Q: A tyrosine on one of the target's helices lies in the middle of this site, touched by all three CDR loops of a nanobody. The target is a DinB-like domain-containing protein from Bacteroidota, possibly just one domain of it.

Target sequence: MKAQLLSTLENARQYTMNVAAAMPADNYAFKPDTATWSFNDLLHHIGYGITWCNENYILRKQADWNPPAVTKDAAATQAYLSECFNILQKSIEKTDTDENIIHGFYATLDHITHHRGQATTYLRCQGVTPPEYTY

Starting nanobody, 117 residues: QVQLQESGGGLVQPGGSLRLSCAASGSITSRNVVGWYRQAPGKQREPVAISAAGLPPLYAEPVKGRFTISRDNAQNKVYLQMNSLKPEDTAVYYCWLFNTATFQSSWGQGTQVTVSS

Folding the sequences together gives this model.
């Protein structure tokens, strides 16, 4: 079961990073509306959400909501996002698969999928066709 | 809270097949993860097969290639096709539904599967 969880997570990482890479770096500050996140903020939220879910659902440490400072650099944001996926991967590798890990994994994946869906809409607002989803 | 009812359990010989069915009292949505768990006498309940929309099914290693989970959201049903059954598959099988938004699980009452010569 663990290998299948890791394969599913890797597919989610690849598509999420492809969506991030599809936005031109100069467009990372784009907001669909003044009351919304920028594309950069949205990616940062996806990344931090992975680490928070990892701490609270996978590792069960009851960590507070305390995101790191957001950078305005597209490359730095992509690197942060990739590292957040690495953290979750390592936690799953080190943990025996049980009912709690199953719950935490699918709740985490739902959060990624929800916000990644928002990110593909940002791409379309900028005239970019989102990458094809493959799972 | 969604109510779940399993059916299709019973006594079967080794190498035989069964199809478990689970009826949900409410709508199964794309945010619901569904699955089957089992509990053998004296053991902890363990995951068997899990389905989430847009993702490949997840199977426990002892059942991979022998069991197939499917779902019919229009009819609010979840299925488990069990082929090449072994005595080690003897357990109570539970239907499971997880709402990822509320972090809440629903469980059926279970159906007995017995694999014995």

How do the two fit together?

A: No assay stands behind these answers; every structure and every effect on binding is a model's prediction. Numbering runs sequentially along each chain, without an antibody scheme.

That tyrosine is target Tyr106, and binder Val33, Ile50, Ala52, Leu55 and Thr100 gather around it. CDR2 also reaches the target's N-terminal helix and C-terminal loop, while CDR3 covers target His103. Salt bridges join binder Arg31 to target Asp110 and binder Arg45 to target Glu99. Each variant is compared with the baseline, meaning the best design so far.

Q: True or false: the binder swap S105L changes predicted binding very little.

A: False; predicted binding deteriorates sharply. Ser105 in CDR3 hydrogen-bonds to target His103, and with leucine there the nanobody has no reliable placement. Losing the hydroxyl and adding bulk could both contribute. Serine stays.

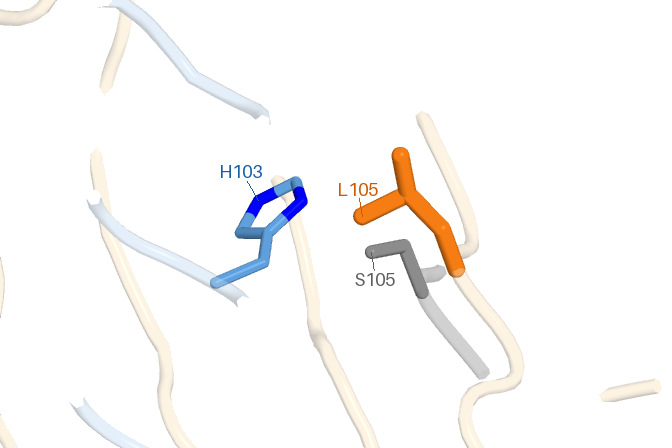
S105L beside target His103, with the old side chain in gray, the new one in orange and the target in blue. Throughout, dashed lines are the polar contacts of just the one model drawn; the text counts only contacts that most of the models share.

Q: If we swap in F103G, does the binder hold onto the target any differently?

A: Yes, it is predicted to hold less well. Binder Phe103, in CDR3, rests against target Tyr57, His103, Gly104 and Ala107, whereas glycine makes no lasting contact. The nanobody shifts, and binder Arg31 loses its salt bridge, while Ile50 parts from target Ile102 and Leu55 from target Tyr106. The ring seems to help position the whole binder, and it is kept.

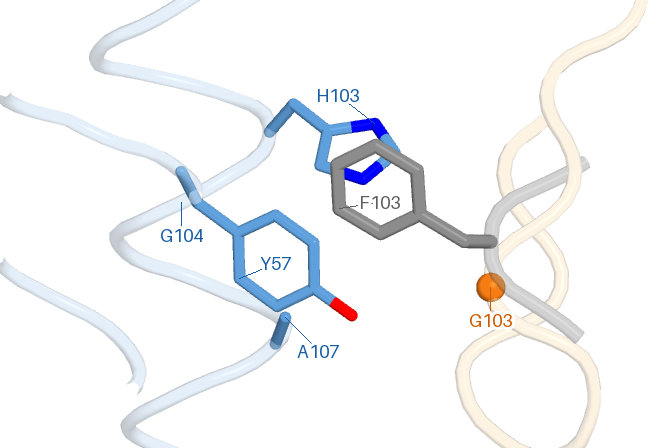
F103G with target Tyr57, His103, Gly104 and Ala107.

Q: Does the L58R variant show enhanced affinity over the baseline?

A: No, predicted affinity is greatly diminished. Leu58 in CDR2 nestles among target Met1, Gln4 and Leu5, and the arginine variant finds no convincing bound arrangement. A long, charged side chain probably suits this largely nonpolar patch poorly. The swap is dropped.

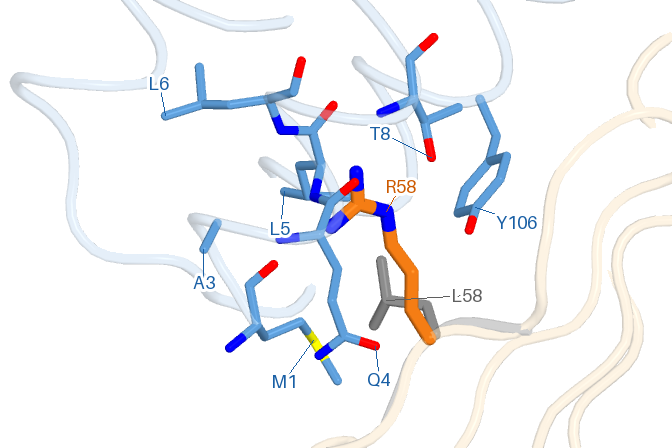
L58R laid onto the earlier pose, with target residues including Met1, Gln4, Leu5 and Tyr106.

Q: After the Y59N swap, does binding go down?

A: Yes, computed binding goes down, so Tyr59 remains. This CDR2 residue hydrogen-bonds through its backbone to target Gln4, and asparagine does the same. The contacts do not explain the loss.

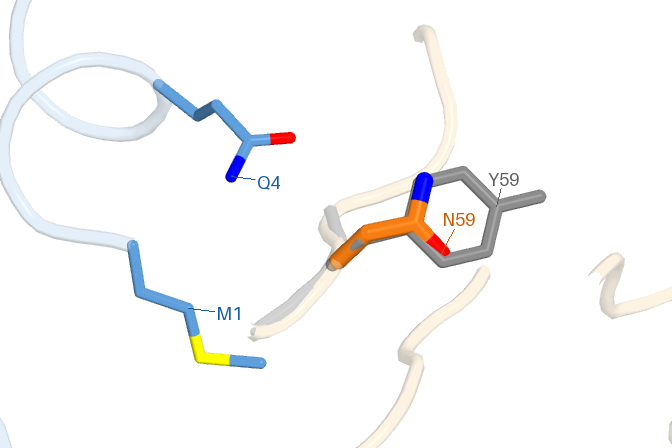
Y59N near target Met1 and Gln4.

Q: What's the binding verdict on F103Q?

A: Unfavorable: weaker predicted binding. The ring's packing around target His103 gives way to a hydrogen bond between glutamine and the backbone of target Pro68, with the nanobody sitting differently. Both glycine and glutamine disturb the pose, which suggests that it depends on a broad nonpolar surface here. The baseline keeps Phe103.

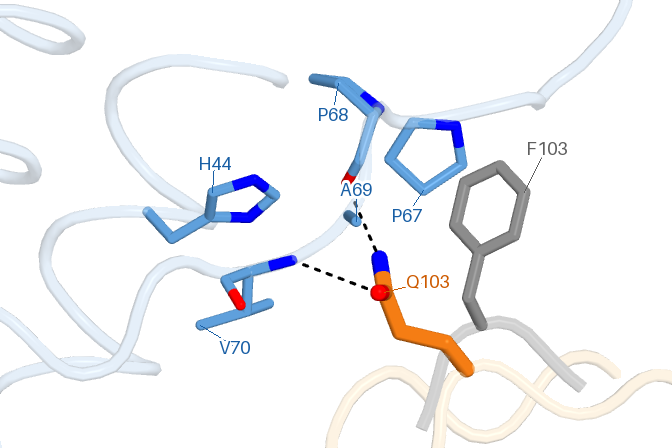
F103Q with the old binder laid onto the new pose, near target His44, Pro67, Pro68, Ala69 and Val70.

Q: What happens to binding if we go with G54D?

A: Modelled binding gets much weaker. Gly54 in CDR2 makes a backbone hydrogen bond to target Tyr133, but with aspartate no dependable complex emerges. A carboxylate may be costly to fit and strip of water beside the target's aromatic loop residues. The baseline is unchanged.

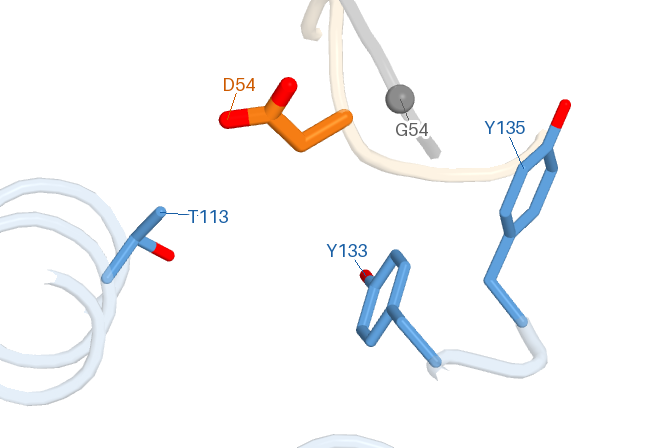
G54D laid onto the earlier pose, with target Thr113, Tyr133 and Tyr135.

Q: True or false: compared with the baseline, L58Y changes binding very little.

A: False; predicted binding deteriorates badly. Leucine's fit against target Met1, Gln4 and Leu5 gives way to an uncertain placement of the whole nanobody. Tyrosine offers nonpolar surface too, but its rigid, hydroxyl-tipped ring may be too large for the space. Leucine stays.

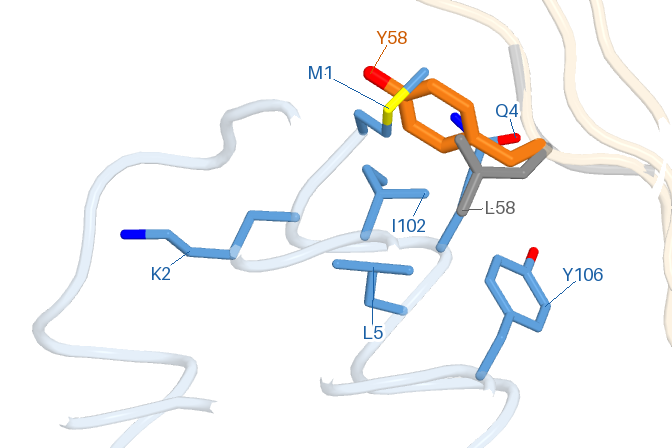
L58Y laid onto the earlier pose, with target residues including Met1, Gln4, Leu5 and Tyr106.

Q: With L55V swapped in, does the binder hold on any differently?

A: Yes, it is predicted to hold on much better. Leu55 in CDR2 touches target Thr8, Tyr106 and Leu109; valine keeps Thr8 and Leu109 and gives up Tyr106. The shorter, beta-branched side chain may fit more comfortably or steady the loop, though the contacts alone do not account for so large a gain. This variant becomes the baseline.

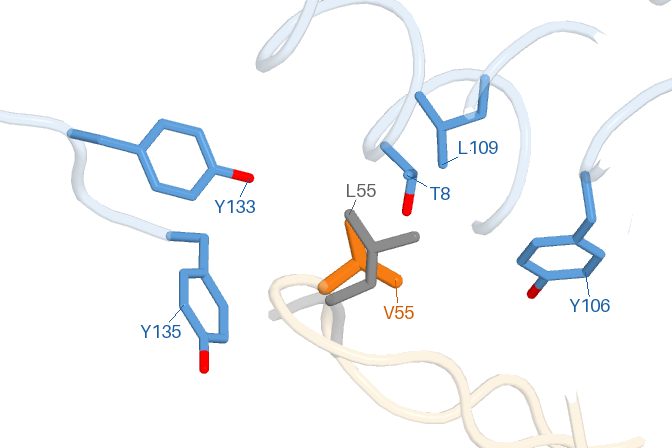
L55V among target Thr8, Tyr106, Leu109, Tyr133 and Tyr135.

Q: Does G54A enhance affinity over that baseline?

A: Yes, predicted affinity is enhanced. Alanine preserves glycine's backbone hydrogen bond to target Tyr133 and adds no new partner. Its methyl group may limit the loop's flexibility without the charge and extra size of aspartate. G54A is carried forward with L55V.

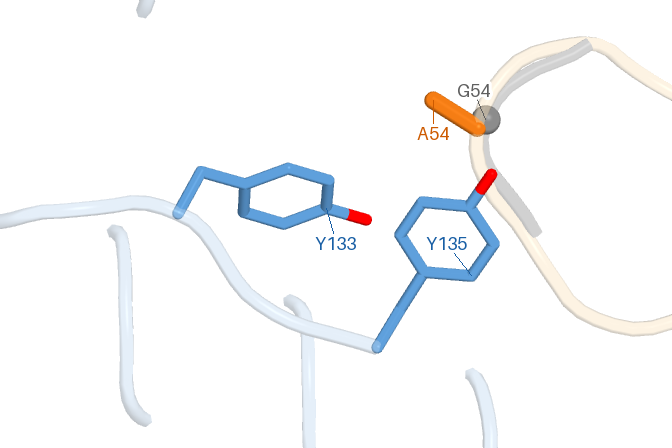
G54A beside target Tyr133 and Tyr135.

Q: Does binding go down after A101P?

A: No, computed binding goes up instead. Ala101 in CDR3 has no consistent contact with the target, and proline only grazes target Asp110. So faint a touch is unlikely to explain the gain. Proline restricts the backbone, and might steady the loop carrying binder Thr100 and Phe103. The swap joins the baseline.

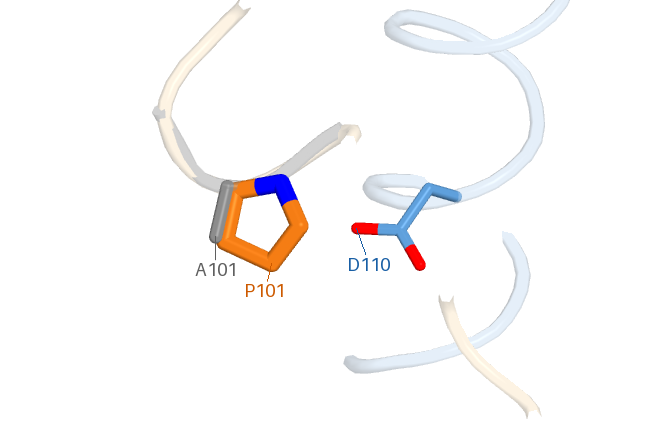
A101P with target Asp110.

Q: What's the verdict on F98A?

A: Unfavorable: much weaker predicted binding. In the baseline, Phe98 of CDR3 lies against target His103 and Ala107. Alanine reaches only His103, and binder Ser105 loses its hydrogen bond to that histidine. The ring probably fills space and supports the neighboring polar contact as well, so Phe98 is retained.

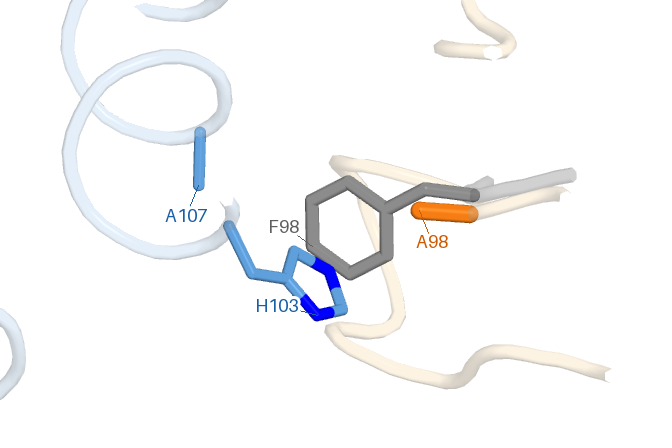
F98A with target His103 and Ala107.

Q: What happens to binding with A52W?

A: It gets far weaker in the prediction. Ala52 in CDR2 sits against target Tyr106, while tryptophan also reaches target Leu109, Asp110 and Thr113. Touching more of the target need not mean fitting it better: the large ring may crowd a closely packed spot or shield Asp110 from water. Alanine stays.

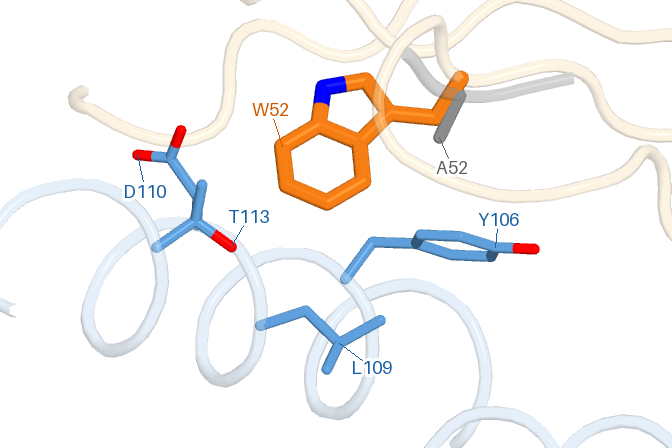
A52W with target Tyr106, Leu109, Asp110 and Thr113.

Q: True or false: L58I changes binding very little.

A: True, as predicted. Binder Leu58 now meets target Tyr106 as well as Met1, Gln4 and Leu5, and isoleucine keeps all of these. Binder Ile50 picks up a contact with target Met1, to no evident benefit. Similar size and nonpolar character appear to be enough here. The baseline keeps leucine.

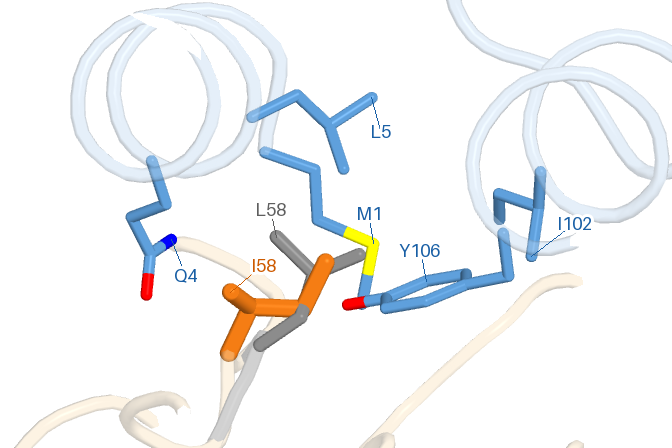
L58I with target Met1, Gln4, Leu5, Ile102 and Tyr106.

Q: If we swap L58Y into the current baseline, does the binder hold on any differently?

A: Yes, its predicted hold is far poorer. Where leucine fits between the target's N-terminus and Tyr106, tyrosine again leaves the nanobody without a trustworthy pose. The swaps adopted elsewhere apparently make no room for the ring, and this variant is set aside.

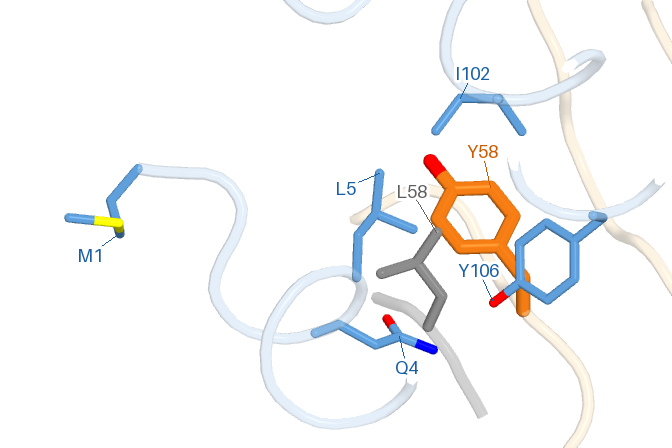
L58Y with target Met1, Gln4, Leu5, Ile102 and Tyr106.

Q: Does the I50V variant show enhanced affinity over the baseline?

A: No, predicted affinity is comparable. Ile50 in CDR2 contacts target Ile102 and Tyr106, and the shorter valine keeps only Tyr106. Meanwhile binder Leu58 reaches target Ile102, and binder Glu61 gains hydrogen bonds to target Gln4 and the backbone of target Met1. These gains may offset the loss. Ile50 remains.

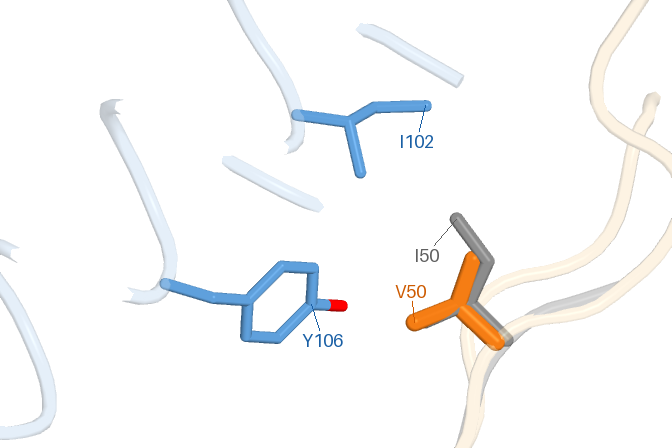
I50V with target Ile102 and Tyr106.

Q: Which design comes out best overall?

A: The one carrying L55V, G54A and A101P. Its predicted binding is far better than the starting nanobody's, and its interface is modelled with confidence.

Final sequence: QVQLQESGGGLVQPGGSLRLSCAASGSITSRNVVGWYRQAPGKQREPVAISAAAVPPLYAEPVKGRFTISRDNAQNKVYLQMNSLKPEDTAVYYCWLFNTPTFQSSWGQGTQVTVSS

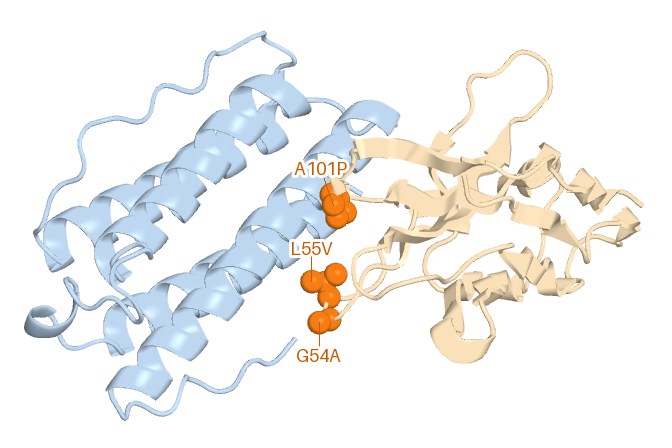
The whole final complex, with the target in pale blue, the binder in pale orange and the side chains changed by G54A, L55V and A101P as orange spheres.

Q: So what does this target want from a binder?

A: The predictions favor compact nonpolar side chains in the binder's CDR2, facing target Tyr106 and its surroundings: alanine at 52 and 54, valine at 55, isoleucine or valine at 50, and leucine or isoleucine at 58. Around target His103 they favor keeping the rings of binder Phe98 and Phe103 and the small, hydrogen-bonding Ser105, with proline at 101 on the fringe of the interface. The salt bridges from binder Arg31 and Arg45 to target Asp110 and Glu99 persist in the best design, although no swap tests them directly.

The predictions argue against tryptophan at binder position 52, aspartate at 54, arginine or tyrosine at 58 and leucine at 105, and against giving up the aromatic residues at 59, 98 and 103. Overall, they favor side chains sized to the available space over those that simply reach more of the target.